The target is a restriction endonuclease type IV Mrr domain-containing protein from Bacillaceae.

Target sequence: MPVSVADLKVPDECILNQEEVIVAAANYFEQMGWQVEHALSPTEPDVVAKKDHWTVVVKAKGSKSKKQKADVVFDNSQLRTHVADQMEKLMRFQQTATAPTIFIMANPNVYRIKSITNQVSLSLDKLDIVRMWINPNEKPDFDIPKHLYAIAEQVDL

Starting antibody Fv, numbered sequentially along its heavy (H:) and light (L:) chains: VH: DVQLVESGGGLVQPGGSRKLSCSASGFTFSDEWMHWVRQAPEKGLEWVAYIITPRNYKYYADTVKGRFTISRDDPKNTLFLQMTSLRSEDTAMYYCVRLRATARPSLIDFWGQGTTLTVSS VL: DIVMTQATSSVPVTPGESVSISCRSSKSLVTGRRRKNLYWFLQRPGQSPQLLIYRVSNRYSGVPDRFSGSGSGTAFTLTISRLEAEDVGVYYCMQSYNFSYTFGAGTKLELK

Predicted structure:
């Protein structure tokens, strides 16, 4: 059940729909020298980027639906469902990847979403899932699983 | 304490085959990237091959592609280099080298003592 | 591929002096994230190489402060102040970028 921002104890730091997160992620990787590709179907990753022999695969979610008023955001139950969907989709992509690939879940840099993902951060790390936090008009932040530190350095992530 | 101990060198005829081993201890072997680096007598260092984590992708120098195969046995903490079609220019000291892949910064920080391969008639 | 060049192959040295060793890369090692993927290793006679400097200027744990690294872009320098006899050996620069490792040819410091 979506909620008005006025009903939050603390306002969300930003408000982005899924498409805005996708565009921000795609633009970042393009600026970093990756060749960005568009999704071919709804069951595919939201962003695919390639650089040399490495691939980045992104599954993105927003903090609001684009169908809602600008000040209406997802509630915590909806955000939890979105995080679960991102994890399930990324695990599916991991089963079929044939090239060296980095798997990323991308979300607005919003404390409510960070709180949910932090509750499963050890599991996300064991699954080698990178968290990408979109900051409007700024560079994104990344939470990188430790087993990917050396890969991230090599690809300049 | 970290140890990397290479073995399996010695004298081999040109065209022959040899398998080098590196026994690792003192760290979680399966977490780290492992490399073979060689040094011909009175020469510089040349990386030969390495295997990364996760998913064990393998990388080779052009000078050894198709002839050498890197592999690892994580339960036994052992790195291997299978060498075939050996040439005199493969004569070198072969080092087992660790990159700490799970640290920041990720560094090449430990080298074994080496094992000498001599390819000669 | 990135080529690493150490133009000087040998430098005769005397304990107590300051010495600089140069290394050049064929491509800039500064990236958009400002990572500087340059190492310095020392190989003493009869020993395996050991790490001295990483990311251009950072001393590895236990490396004396008489070793310092500097440089940017394509030009890098290792400086040894108040050189000691134990500092003789071969110094290698190395770069790491995009799953490729490339060593310089080495610069030997040897006592006069």
């Amino acid at each position: 059940m979506p909620v008005s921002v006025a009903d939050l104890k603390v306002p969300d730091e930003c408000i982005l729909n899924q498409e805005e997160v996708i565009v921000a992620a795609a633009n970042y990787f393009e600026q970093m020298g990756w060749q960005v590709e568009h999704a071919l179907s709804p069951t595919e990753p939201d962003v695919v980027a390639k650089k040399d022999h490495w691939t980045v695969v992104v599954k993105a979610k927003g903090s609001k639906s684009k169908k809602q008023k600008a000040d209406v955001v997802f509630d915590n139950s909806q955000l939890r469902t979105h995080v679960a969907d991102q994890m399930e989709k990324l695990m599916r992509f991991q089963q079929t990847a044939t090239a060296p690939t980095i798997f990323i879940m991308a979300n607005p840099n919003v404390y409510r979403i960070k709180s949910i993902t932090n509750q499963v951060s050890l599991s996300l790390d064991k699954l080698d899932i990178v968290r990408m936090w979109i900051n409007p008009n700024e560079k994104p932040d990344f939470d990188i699983p430790k087993h990917l530190y050396a890969i991230a350095e090599q690809v300049d992530l | 304490d970290v140890q990397l101990v290479e073995s399996g060198g010695g004298l081999v005829q040109p065209g022959g085959s040899r398998k080098l081993s590196c026994s690792a201890s003192g760290f979680t072997f399966s977490d780290e990237w492992m490399h073979w680096v060689r040094q011909a007598p009175e020469k510089g260092l040349e990386w030969v091959a390495y295997i990364i984590t996760p998913r064990n992708y393998k990388y080779y120098a052009d000078t050894v592609k198709g002839r050498f195969t890197i592999s690892r046995d994580d339960p036994k903490n052992t790195l291997f280099l299978q060498m075939t079609s050996l040439r005199s220019e493969d004569t070198a000291m072969y080092y087992c080298v660790r990159l700490r892949a799970t640290a920041r910064p990720s560094l090449i920080d430990f080298w074994g003592q080496g094992t000498t391969l001599t390819v000669s008639s | 591929d990135i080529v690493m060049t150490q133009a000087t192959s040998s430098v005769p040295v005397t304990p107590g002096e300051s010495v600089s060793i140069s290394c050049r890369s064929s491509k800039s090692l500064v990236t958009g994230r400002r990572r500087k993927n340059l190492y310095w290793f020392l190989q003493r006679p009869g020993q395996s190489p050991q790490l001295l400097i990483y990311r251009v200027s950072n001393r590895y744990s236990g490396v004396p402060d008489r070793f310092s690294g500097s440089g940017s872009g394509t030009a890098f320098t290792l400086t040894i102040s108040r050189l000691e006899a134990e500092d003789v050996g071969v110094y290698y620069c190395m770069q790491s970028y995009n799953f490729s490792y490339t060593f310089g040819a080495g610069t030997k410091l040897e006592l006069k």

All structures and outcomes here are model predictions, and none was checked by experiment.

The first variant was H:Y59K + L:S96N. In CDR-H2, H:Y59 had packed against and hydrogen-bonded to target H53, while L:S96 in CDR-L3 had hydrogen-bonded to target Q154. Predicted binding was about unchanged, so the starting design remained the template, the best design so far. The lysine found no stable partner, and the asparagine bonded to Q154 through its backbone. The tyrosine's contacts seemed dispensable in this combination.

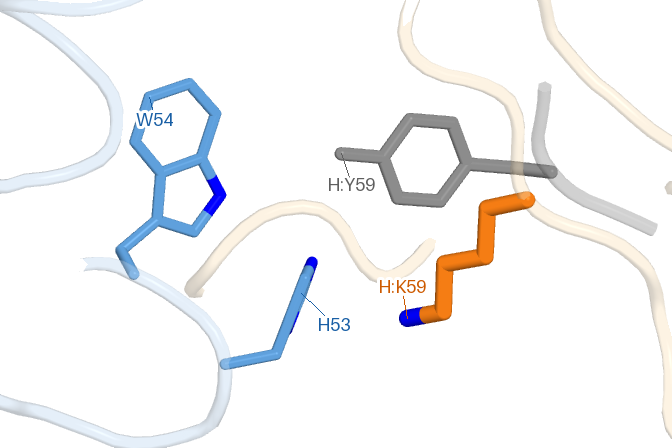
H:Y59K beside target H53 and W54, with the old side chain gray, the new one orange and target residues blue. Only one of the repeated predictions is pictured each time, with dashes for its possible hydrogen bonds; the description keeps to bonds found in a majority of the models.

Next came H:R104S + L:G32S. H:R104 in CDR-H3 had rested against target Y149, and L:G32 in CDR-L1 had only grazed target D156. The pair performed much like the template in silico and was not kept. Both serines preserved those contacts, suggesting that arginine's length and charge mattered little here.

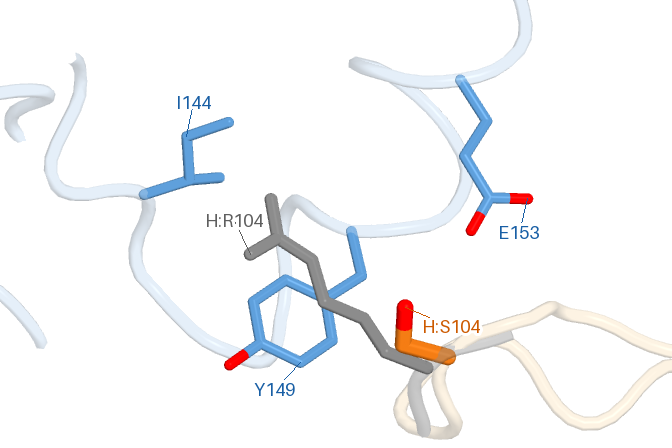
H:R104S with target I144, Y149 and E153.

H:Y59T + L:S100Y replaced the tyrosine on target H53 and a CDR-L3 serine at the fringe of target Q154. This variant was predicted to bind far more weakly. The threonine scarcely reached H53, the new tyrosine packed there instead, and H:W33 lost its packing on Q154. Since losing H:Y59 had been tolerated earlier, the branched threonine or the added light-chain bulk may have been responsible.

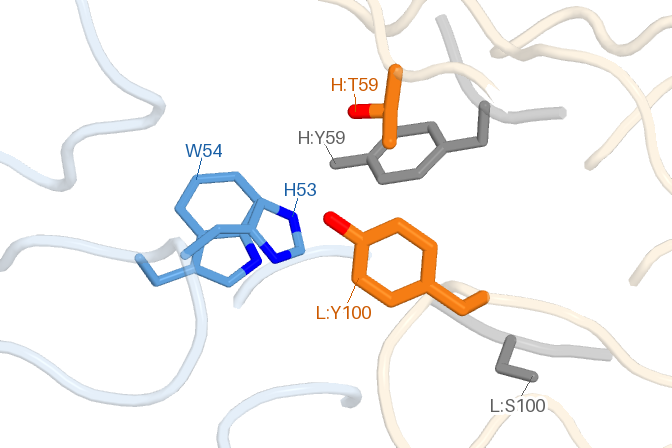
H:Y59T + L:S100Y with target H53 and W54.

L:F99V altered a CDR-L3 ring that lay against target H53, W54, I151, Q154 and V155, with a backbone hydrogen bond to Q154. The result was a poorer predicted binder. Valine retained only the packing on H53, probably because it was too small to span this largely hydrophobic patch.

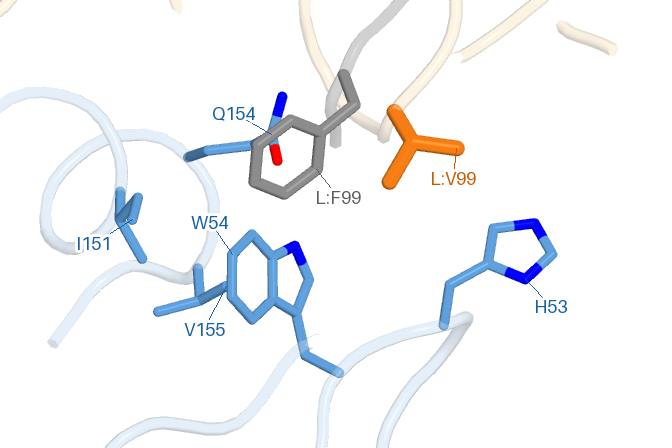
L:F99V with target H53, W54, I151, Q154 and V155.

L:Y97K changed a CDR-L3 tyrosine that had marginal contact with target K51 and Q154. It outperformed the template in silico and took its place. The lysine itself only brushed Q154. Elsewhere, H:S106 gained a hydrogen bond to target E153, L:S96 switched to bonding Q154 through its backbone, and L:N98 stopped packing on target D52. Positive charge might suit these acidic surroundings, but the contacts gave no clear explanation.

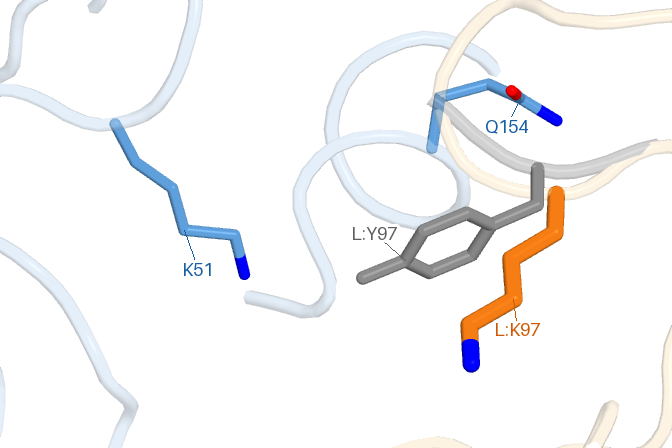
L:Y97K with target K51 and Q154.

On the template now carrying L:Y97K, H:Y57F removed the hydroxyl from a CDR-H2 ring that leaned on target W54 and P100. The change was expected neither to help nor to hurt, and was left out. Phenylalanine kept the P100 contact but not the one with W54, and the H:S106 side-chain bond to target E153 disappeared. The hydroxyl appeared unnecessary.

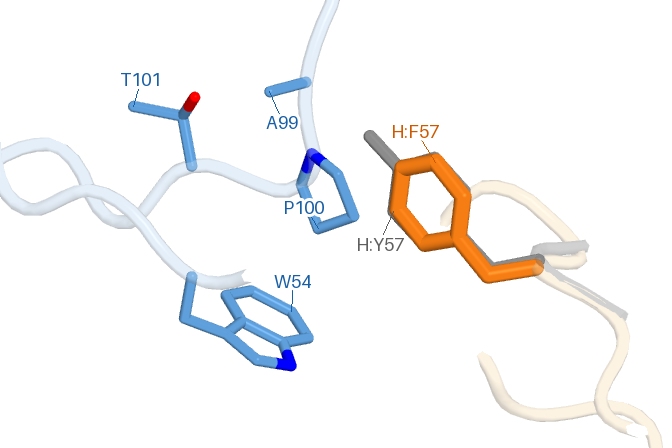
H:Y57F with target W54, A99, P100 and T101.

H:L99I + H:S106T made two changes in CDR-H3. H:L99 had lightly touched target A150, while H:S106 had packed on A150 and bonded to target E153 through both backbone and side chain. By the model, this variant was much less likely to bind. Threonine kept all the serine's contacts, isoleucine made no lasting ones, and L:F99 came away from target H53. These small differences hardly explained so large a drop. Both new residues branch close to the backbone and may have strained the loop.

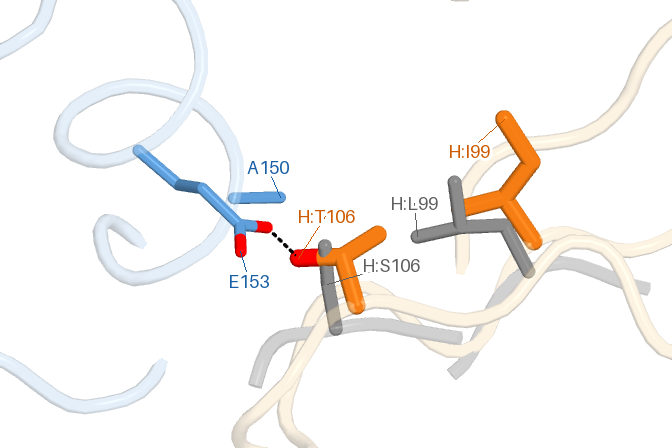
H:L99I + H:S106T with target A150 and E153.

H:A103P replaced a CDR-H3 alanine that just skimmed target Y149 and E153. It was expected to hurt severely. Proline made no sustained target contact, the backbone hydrogen bond between H:A101 and target A150 vanished, and H:D31 lost its hold on target H147. Proline restricts the backbone and lacks an amide hydrogen, so it probably disturbed the loop's fit against the target helix.

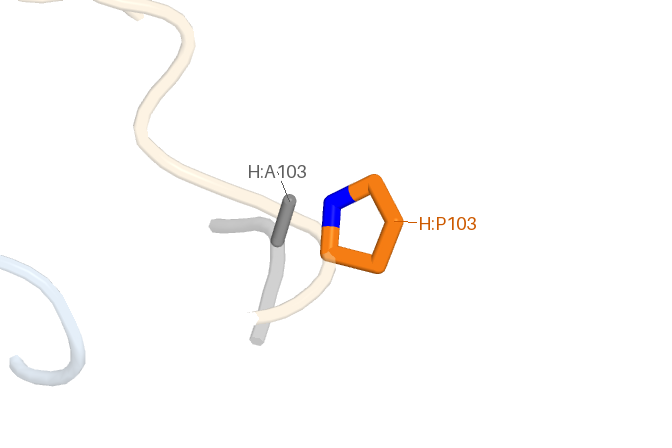
H:A103P, with no target residue near enough to be drawn.

L:F99L returned to the phenylalanine, which in this template covered target H53, W54, Q154 and V155. The variant underperformed in silico. Leucine reached H53 and W54 but lost V155 and Q154, including the backbone hydrogen bond. Together with the valine result, this suggested that the patch needed a broad ring and that hydrophobicity alone was not enough.

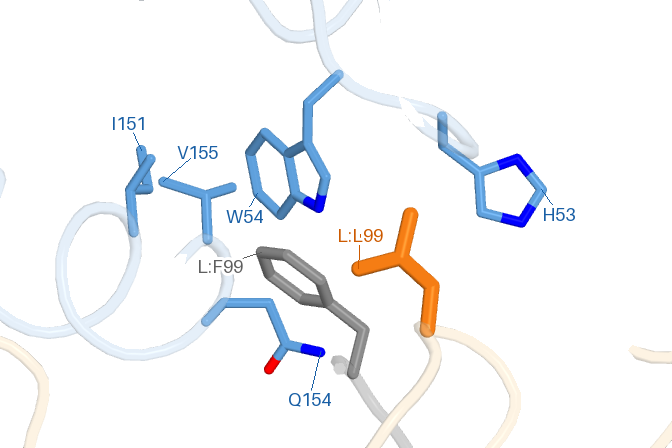
L:F99L with target H53, W54, I151, Q154 and V155.

H:Y57G removed the whole side chain that had packed on target W54 and P100. Weaker binding was predicted. Glycine made only glancing contact with target T98, A99 and P100, and the antibody shifted position, with H:W33 moving onto W54 and H:D31 leaving target H147. The ring had probably helped brace the original orientation.

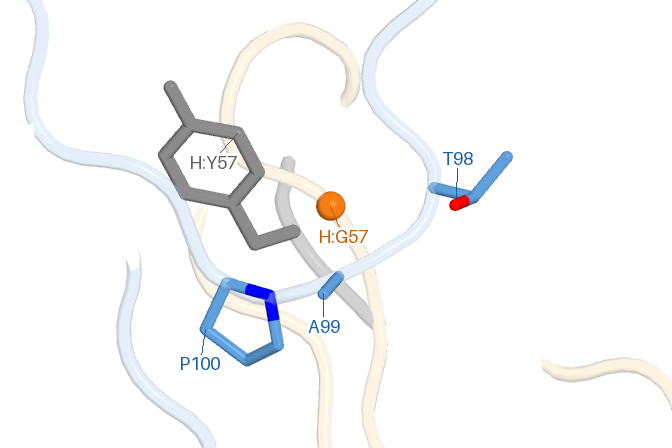
H:Y57G with target T98, A99 and P100, the old binder superimposed on the new pose.

H:T102D put a negative charge in CDR-H3, where threonine had nestled against target K146 and H147. The model made this variant less likely to bind. Aspartate touched K146 without forming a salt bridge, and both it and H:D31 ceased to pack on H147. Threonine's methyl group may have suited the site better than a carboxylate, which is costly to shield from water.

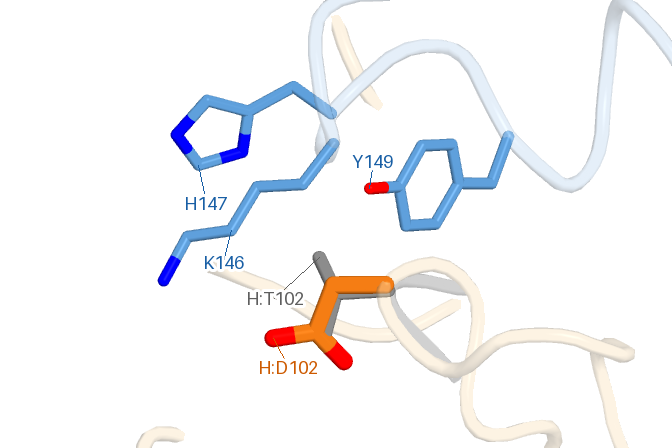
H:T102D with target K146, H147 and Y149.

H:Y57W enlarged the ring lying on target W54 and P100. It was about as good a predicted binder as the template, which stayed in place. Tryptophan held on to P100 and traded W54 for target A99, so the extra surface apparently brought no net benefit.

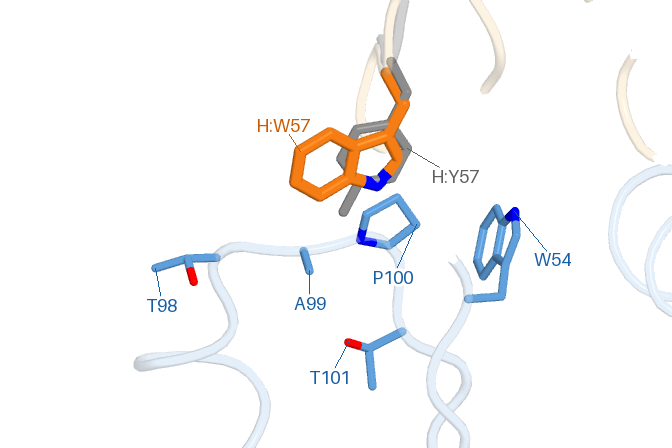
H:Y57W with target W54, T98, A99, P100 and T101.

H:Y57H + L:R33K changed that same tyrosine and a CDR-L1 arginine, which had hydrogen-bonded to target Y28 and both packed against and bonded to target D156 and L157. Predicted binding was essentially the same, and neither change was adopted. Histidine still lay on P100, and lysine kept everything except the Y28 bond. A ring at one site and a long, positive side chain at the other seemed sufficient.

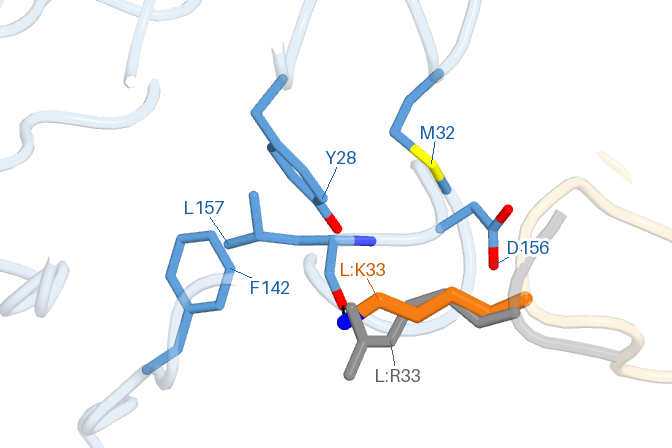
L:R33K with target Y28, M32, F142, D156 and L157.

L:G32K + L:N37Y made two changes in CDR-L1. In this template, L:G32 had a backbone hydrogen bond to target D156, and L:N37 had no consistent target contact. The variant was predicted to bind more tightly and became the template. Lysine preserved the backbone bond and added packing on target M32, while tyrosine reached far enough to hydrogen-bond to the backbone of target E153. Longer side chains probably engaged unused surface, though neither change was tried alone.

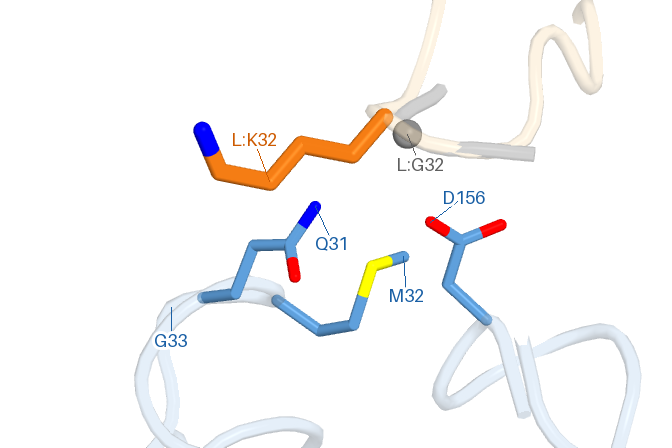
L:G32K with target Q31, M32, G33 and D156.

The best design overall carried L:G32K + L:N37Y + L:Y97K. It was a better predicted binder than the start, with a confidently modelled interface.

Final sequence: VH: DVQLVESGGGLVQPGGSRKLSCSASGFTFSDEWMHWVRQAPEKGLEWVAYIITPRNYKYYADTVKGRFTISRDDPKNTLFLQMTSLRSEDTAMYYCVRLRATARPSLIDFWGQGTTLTVSS VL: DIVMTQATSSVPVTPGESVSISCRSSKSLVTKRRRKYLYWFLQRPGQSPQLLIYRVSNRYSGVPDRFSGSGSGTAFTLTISRLEAEDVGVYYCMQSKNFSYTFGAGTKLELK

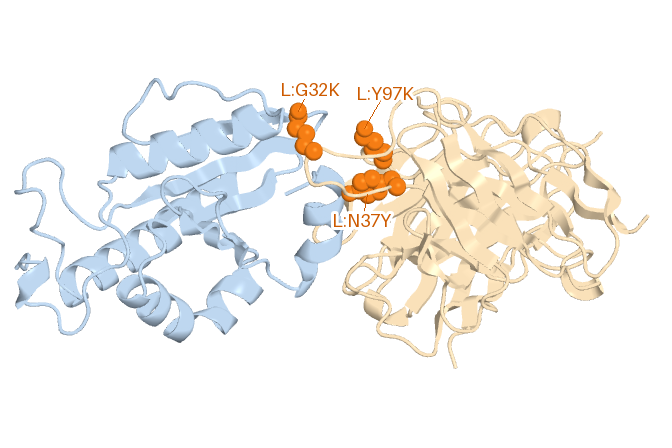
The final complex, with the target pale blue, the binder pale orange and side chains that differ from the start as orange spheres.

The predictions favored a binder that gripped the target's helix from K146 to V155, the tail after it and the neighboring H53 and W54. Phenylalanine was preferred at L:99, and H:57 needed a ring against target P100, though several kinds served. H:W33 covered target A150 and I151, while CDR-H3 followed the helix with a backbone bond from H:A101, threonine at H:102 and serine at H:106. On the acidic side, L:R55 paired with target E153 and L:R35 with target D156, and arginine or lysine suited L:33. Lysine was favored at L:97, as was lysine at L:32 combined with tyrosine at L:37.

The predictions argued against smaller aliphatic residues at L:99, glycine at H:57, aspartate at H:102 and, most strongly, proline at H:103 and the pairs H:L99I + H:S106T and H:Y59T + L:S100Y. In the model, gains came from positions that had made little contact, with the aromatic packing and the CDR-H3 loop left intact.